The target is a PIN domain nuclease from a Cohaesibacter toxin-antitoxin system.

Target sequence: MKRLLLDTHTFIWALTDDPELGTFARSLLVDAGNEIYVSAASVWEAGIKSALGKWSVPLDLEEAIDAFGAKPLPISPYHAKMAANLPLHHMDPFDRMIIAQAQTEGLTIVSCDRQFSDYPVALINAKDVPSS

Starting minibinder sequence: SEERRRELLEKAREAIAEFRRKVEEEGVEDEELKRLAAELAEELSKDEPDNDRVLEILKRMQRIARKYGDKKGAISALHEVGFAAIQYLRAQR

Computed backbone of the complex, before any changes:
């Protein structure tokens, strides 16, 4: 069993059947033995990117999380405190929140961004395919 | 594209059929869940399914299915339904 936290790109790739999402990562998302979380930070980031014209994302991401069978992960003051106190390897506030929530909640991040490996978090590459 | 949308719709139809089979195989006795599954299958069989209706049915099914966490086959099949149907709803028209 895995408890997975999708970063924003991974969530969007799943919603749009994007071929960038690797078949191993996809298999983890549909496996009933795993819990899938999507952070409020990802809803926020996607909304900003859509407003800037950078992404075309569904307007109703909260409902998509439910219908997908994932769990929404709200941001707490404690998550914000932990994110603020992370070592300054990366300054992206959305990434810092994902890291803080993963550490606090004991989640494995699913992302193609290797920069997460600069922190002590469990990471699965969203582009992974199964090894034979 | 319209070809991609049709492919995703067919995947969603196959996924809901598989979910209904798993519900029977694993002895899920929830009549509301079975009714919703039949409603979703019927809606997805239309040439142009109503997006809001599909989304609403899926959300209700996922909420009910939480009571059946030990029915791993049915739950995995429902996740496949969610995956395929959401992808269909988000595909370009």
């Amino acid at each position: 069993m895995k408890r997975l936290l999708l970063d924003t790109h991974t969530f969007i790739w799943a919603l749009t059947d994007d071929p960038e999402l690797g078949t191993f990562a996809r298999s983890l998302l549909v496996d009933a033995g795993n819990e899938i979380y999507v952070s409020a930070a990802s809803v926020w980031e996607a909304g900003i990117k859509s407003a800037l014209g950078k992404w075309s994302v569904p307007l109703d991401l909260e409902e998509a999380i439910d219908a997908f069978g994932a769990k929404p992960l709200p941001i707490s003051p404690y998550h914000a405190k932990m994110a603020a106190n992370l070592p300054l390897h990366h300054m992206d506030p959305f990434d810092r929140m994902i890291i803080a929530q993963a550490q606090t909640e004991g989640l494995t991040i699913v992302s193609c961004d290797r920069q997460f490996s600069d922190y002590p978090v469990a990471l699965i590459n969203a582009k992974d395919v199964p090894s034979s | 594209s319209e070809e991609r949308r049709r492919e995703l719709l067919e995947k969603a139809r196959e996924a809901i059929a598989e979910f209904r089979r798993k519900v029977e195989e694993e002895g899920v006795e929830d009549e509301e869940l079975k009714r919703l599954a039949a409603e979703l299958a019927e809606e997805l069989s239309k040439d142009e399914p109503d997006n809001d209706r599909v989304l609403e049915i899926l959300k209700r099914m996922q909420r009910i299915a939480r009571k059946y966490g030990d029915k791993k086959g049915a739950i995995s099949a429902l996740h496949e339904v969610g995956f395929a149907a959401i992808q269909y709803l988000r595909a370009q028209r």

Every structure and binding outcome here comes from computation, not experiment.

## Step 1: Position 80

Tighter or looser binding after E80→A in the binder's helix 4?

Prediction: Looser. E80 forms a salt bridge with target R26 and rests against target V30. Alanine has neither the charge nor the reach, which may explain why the variant cannot be placed reliably on the target. The starting design remains the parent sequence, the best so far and the basis for the next replacement.

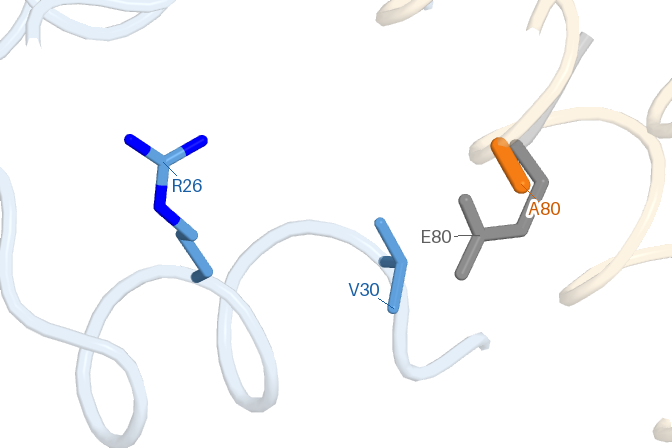
E80→A beside target R26 and V30, with the old side chain gray, the new one orange and target residues blue. These views use one predicted model apiece and draw its polar contacts as dashes; the description keeps to bonds found in a majority of the models.

## Step 2: Position 90

Does the R90→H variant represent an improvement in binding?

Prediction: Yes, an improvement. In helix 4, R90 lies against target P58, while histidine touches both P58 and V57. A compact ring may suit this nonpolar loop better than a long, charged chain. H90 joins the parent sequence.

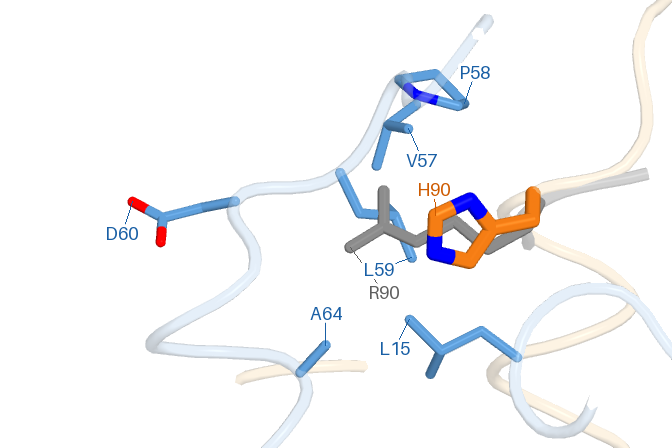
R90→H with target V57, P58, L59 and their neighbours.

## Step 3: Positions 62 and 86

Is binding gained or reduced with Q62→L and I86→F together?

Prediction: Greatly reduced. Q62 in helix 3 hydrogen-bonds to the backbone of target A67, and I86 in helix 4 sits against target L15, A67 and F68. Leucine cannot make that bond and phenylalanine may be too bulky, but no dependable bound arrangement emerges and neither can be blamed alone. Both are dropped.

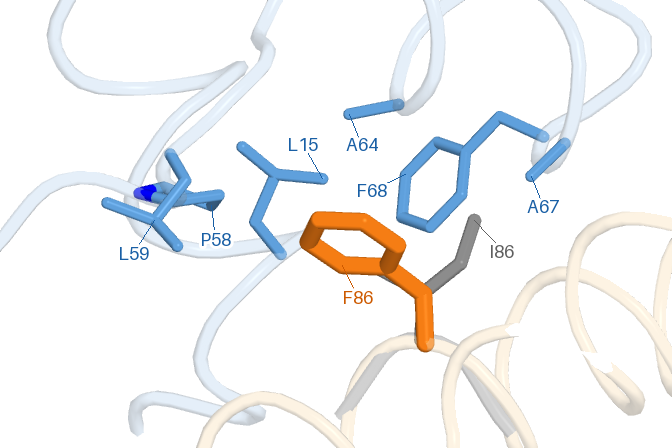
I86→F among target L15, L59, A64, A67 and F68.

## Step 4: Position 59

Would you regret ordering K59→Y, binding-wise?

Prediction: Probably; binding gets far worse. K59 in helix 3 lies along target E63, D66 and A67 and pairs with the charge of E63. Tyrosine keeps only the D66 contact, suggesting that its rigid ring fits this acidic helix face poorly. K59 stays.

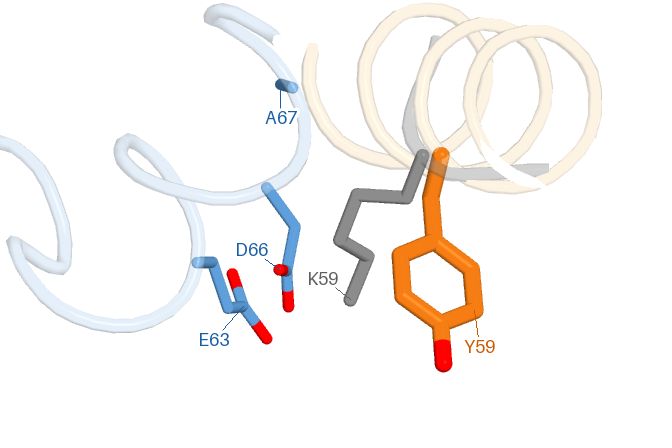
K59→Y opposite target E63, D66 and A67.

## Step 5: Position 62

Can Q62→E be regarded as beneficial for engaging the target?

Prediction: No, it is inconsequential. Glutamate still touches target G69 but loses A67, having no amide to donate a hydrogen bond. Binder H79 also loses a bond to the backbone of target V30, and binder F83 its contact with target R26. The contacts do not explain why these losses cost so little. Q62 stays.

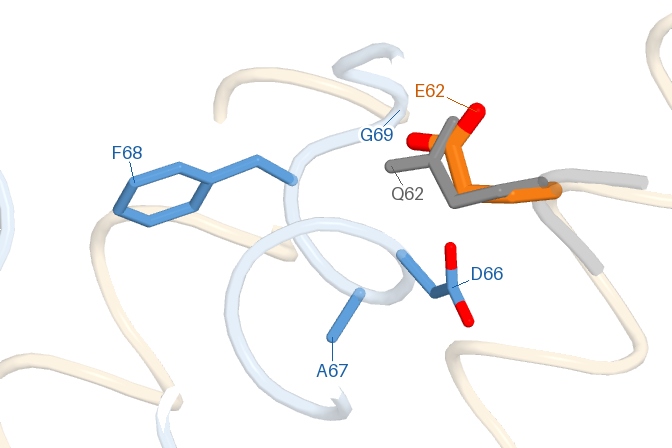
Q62→E near target D66, A67, F68 and G69.

## Step 6: Position 59

How does K59→A affect affinity for the target?

Prediction: Affinity decreases. Alanine still touches target D66 and A67 but loses both the packing and the salt bridge with E63, presumably because it is too short. New contacts elsewhere, including a salt bridge from binder R66 to target D66, do not appear to compensate. The parent sequence keeps K59.

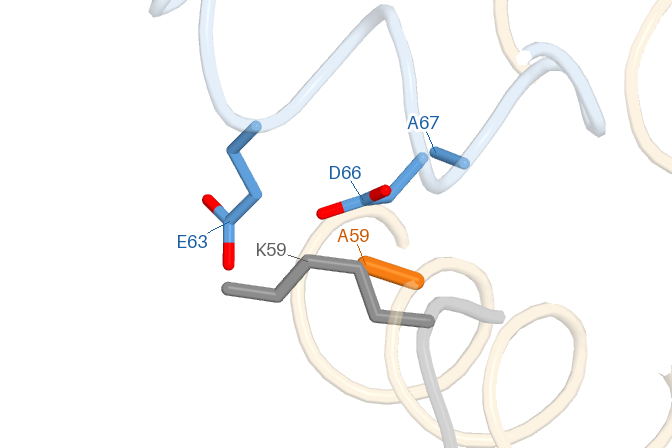
K59→A facing target E63, D66 and A67.

## Step 7: Position 82

Tighter or looser binding after G82→M?

Prediction: Much looser. G82 in helix 4 only grazes target A67, and with methionine the binder's placement becomes uncertain. The two proteins probably approach too closely here to admit a long side chain. Glycine is retained.

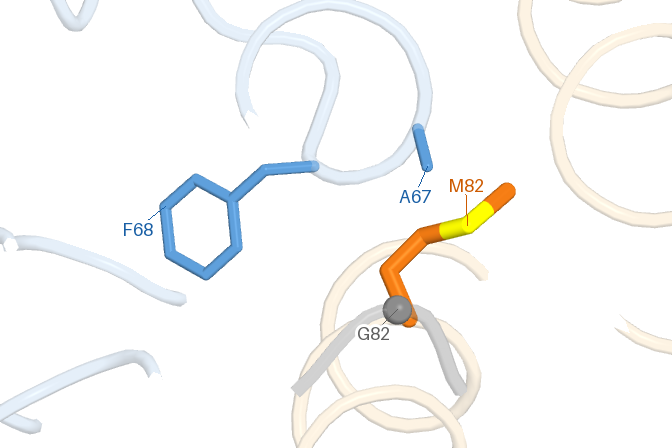
G82→M next to target A67 and F68.

## Step 8: Position 79

Does the H79→R variant represent an improvement in binding?

Prediction: Yes, an improvement. H79 in helix 4 touches target V30 and hydrogen-bonds to its backbone. Arginine stays against V30 but bonds instead to the backbones of target L29, D31 and N34. Its reach and multiple donors seem well matched to the carbonyls where this target helix runs into a loop. Although binder F83 loses contact with target R26, R79 is carried forward.

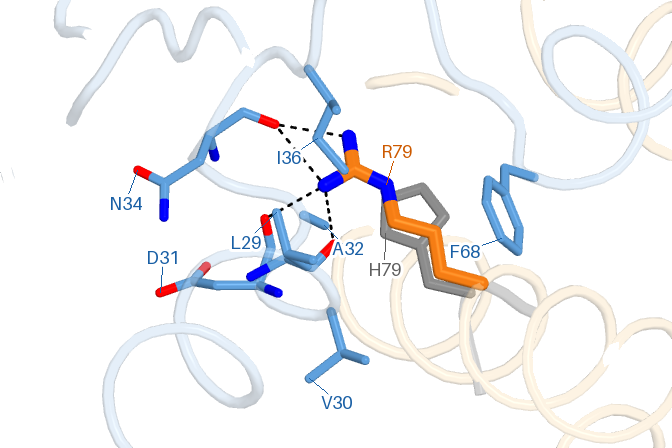
H79→R with target L29, V30, D31, N34 and nearby residues.

## Step 9: Position 84

Is binding gained or reduced with A84→L?

Prediction: Neither; it is essentially unchanged. Neither residue makes lasting contact with the target from this helix 4 position, so the added bulk probably has nothing to grip. Elsewhere, binder L89 meets target L59 while binder E80 leaves target V30. A84 stays.

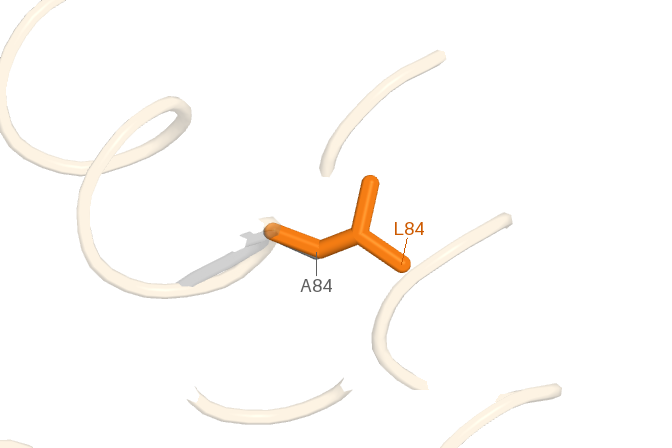
A84→L, with no target residue close enough to draw.

## Step 10: Position 86

Would you regret ordering I86→L, binding-wise?

Prediction: No, it improves binding. Leucine keeps isoleucine's contacts with target L15, A67 and F68 and adds A64. The two are the same size, so moving the branch point outward likely gives a better fit to this hydrophobic patch. Meanwhile, target R26 regains its salt bridge with binder E80 and its contact with binder F83, and binder R93 leaves target P58. L86 enters the parent sequence.

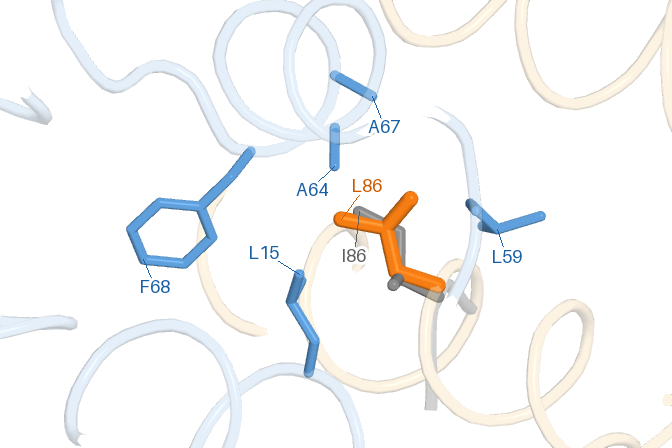
I86→L among target L15, L59, A64, A67 and F68.

## Step 11: Positions 4 and 59

Can R4→L with K59→I be regarded as beneficial?

Prediction: No, the pair is inconsequential. In helix 1, R4 forms a salt bridge with target D17, whereas leucine makes no persistent contact. I59 gives up the salt bridge with target E63 but lies against E63, D66 and A67. Since tyrosine and alanine both lose E63 entirely, covering this patch may matter more than charge, though the paired replacement leaves that uncertain. Neither is kept.

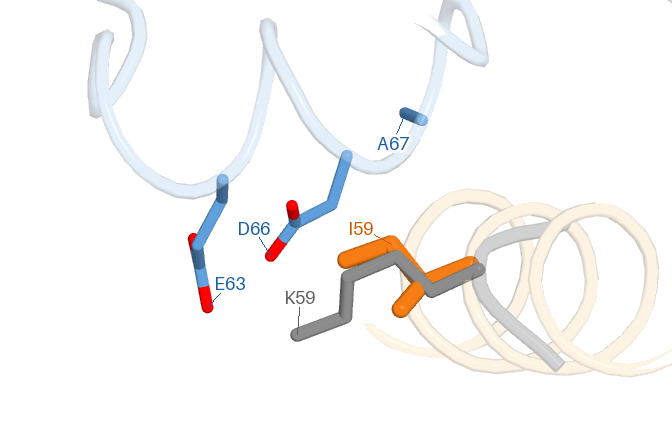
K59→I opposite target E63, D66 and A67.

## Step 12: Positions 69 and 83

How do the binder replacements G69→P and F83→L affect affinity?

Prediction: Affinity increases. Binder position 69 lies in a loop and has no stable target contact before or after. In helix 4, F83 touches target A14, R26, L29, V30 and F68, while leucine keeps only A14 and F68, so the contacts do not explain the gain. Proline might stiffen the loop, or leucine might ease crowding, but neither can be credited alone. Both are carried forward.

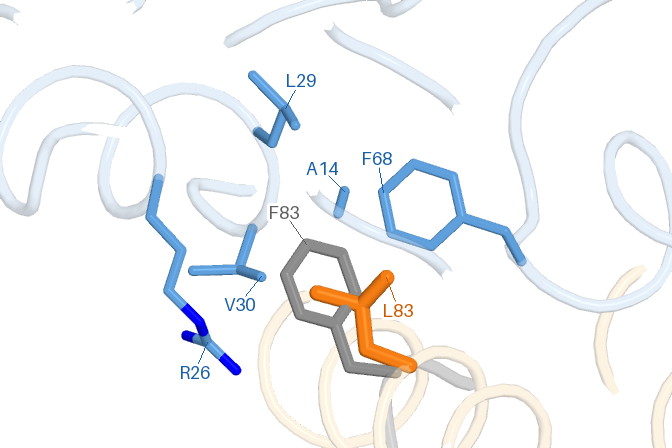
F83→L among target A14, R26, L29, V30 and F68.

## Step 13: Position 62

Tighter or looser binding after Q62→R?

Prediction: Looser. In the parent sequence, Q62 now hydrogen-bonds to the backbones of target A67 and F68. Arginine still touches these residues and target G69 but makes neither bond, and binder R66 loses its bond to the backbone of target A70. Because glutamate gives up backbone bonding at little cost, arginine's size or positive charge near R66 may be the real difficulty. Q62 stays.

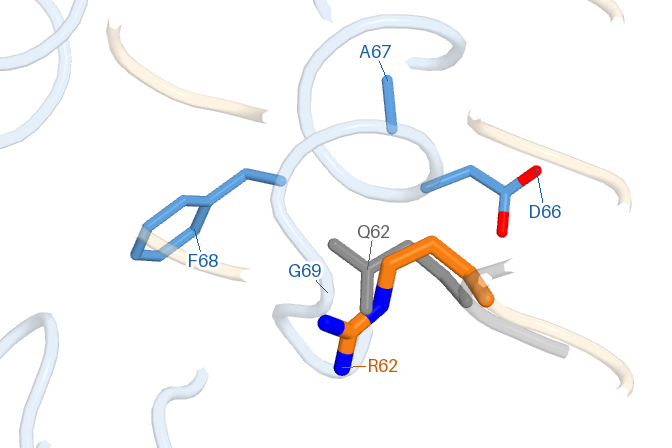
Q62→R near target D66, A67, F68 and G69.

## Step 14: Position 72

Does the K72→R variant represent an improvement in binding?

Prediction: No; binding is neither better nor worse. Both long, positive side chains rest on target A32 from helix 4, and arginine's extra donors find no target partner. K72 is retained.

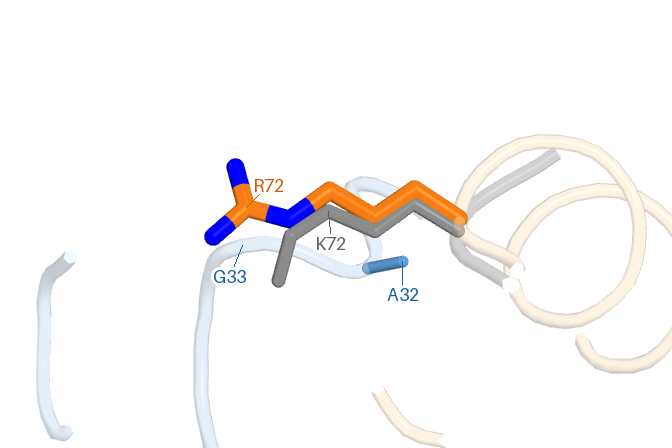
K72→R beside target A32 and G33.

## Step 15: Position 55

Is binding gained or reduced with L55→P?

Prediction: Neither; it is about the same. Proline touches target E63, as leucine does. It often disrupts helices, yet seems tolerated at this point in helix 3. The parent sequence keeps L55.

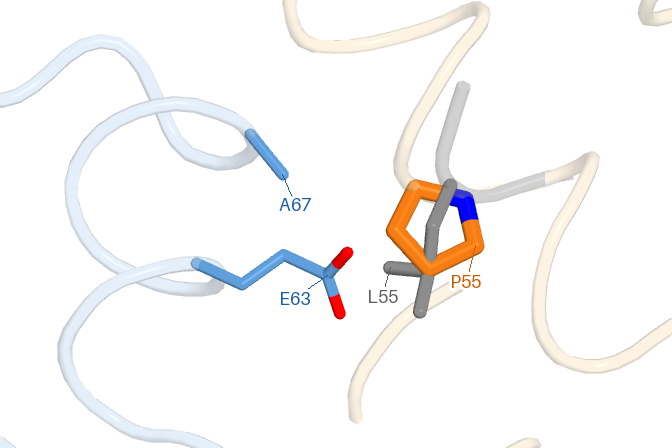
L55→P with target E63 and A67.

## Step 16: Position 92

Would you regret ordering Q92→K, binding-wise?

Prediction: Not really; binding is unchanged. Neither side chain engages the target consistently from this loop position. The neighbouring binder R93 gains packing and a backbone hydrogen bond with target P58, without evident benefit. Q92 stays.

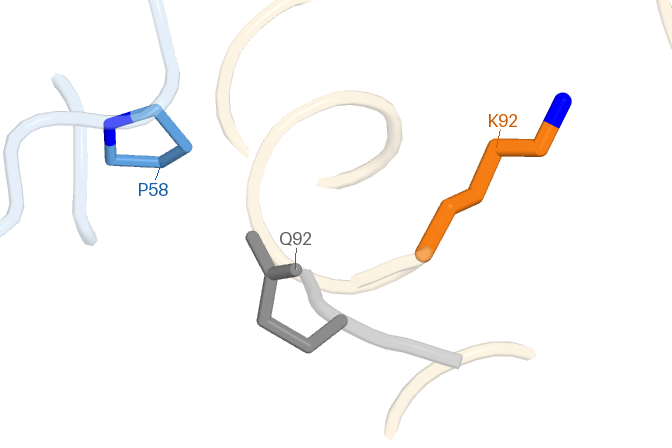
Q92→K near target P58.

## What the predictions favor

The best design carries G69→P, H79→R, F83→L, I86→L and R90→H, and is predicted to bind far better than the start, with a confidently modelled interface.

Final sequence: SEERRRELLEKAREAIAEFRRKVEEEGVEDEELKRLAAELAEELSKDEPDNDRVLEILKRMQRIARKYPDKKGAISALREVGLAALQYLHAQR

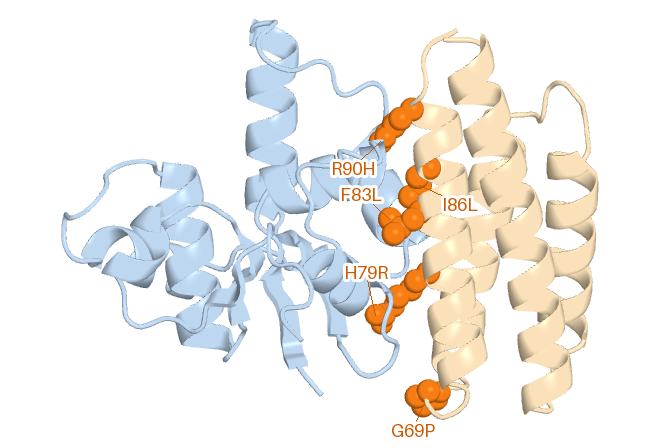
The whole final complex, with the target pale blue, the binder pale orange and side chains that differ from the start as orange spheres.

The predictions favor a helix 4 with medium-sized hydrophobic side chains at its centre: L86 against target L15, L59, A64, A67 and F68, and L83 (tested only alongside P69) against target A14 and F68. Around them, binder R79 and Q87 bond to the target backbone, E80 pairs with target R26, and a compact H90 rests on target P58. In helix 3, they favor a side chain at 59 that spans target E63, D66 and A67, as lysine and isoleucine do, and glutamine at 62, with glutamate tolerated.

They argue against a long side chain at binder position 82, alanine at 59 or 80, tyrosine at 59, arginine at 62, and the combination of L62 with F86. The replacements tried at 55, 72, 84 and 92 make little predicted difference.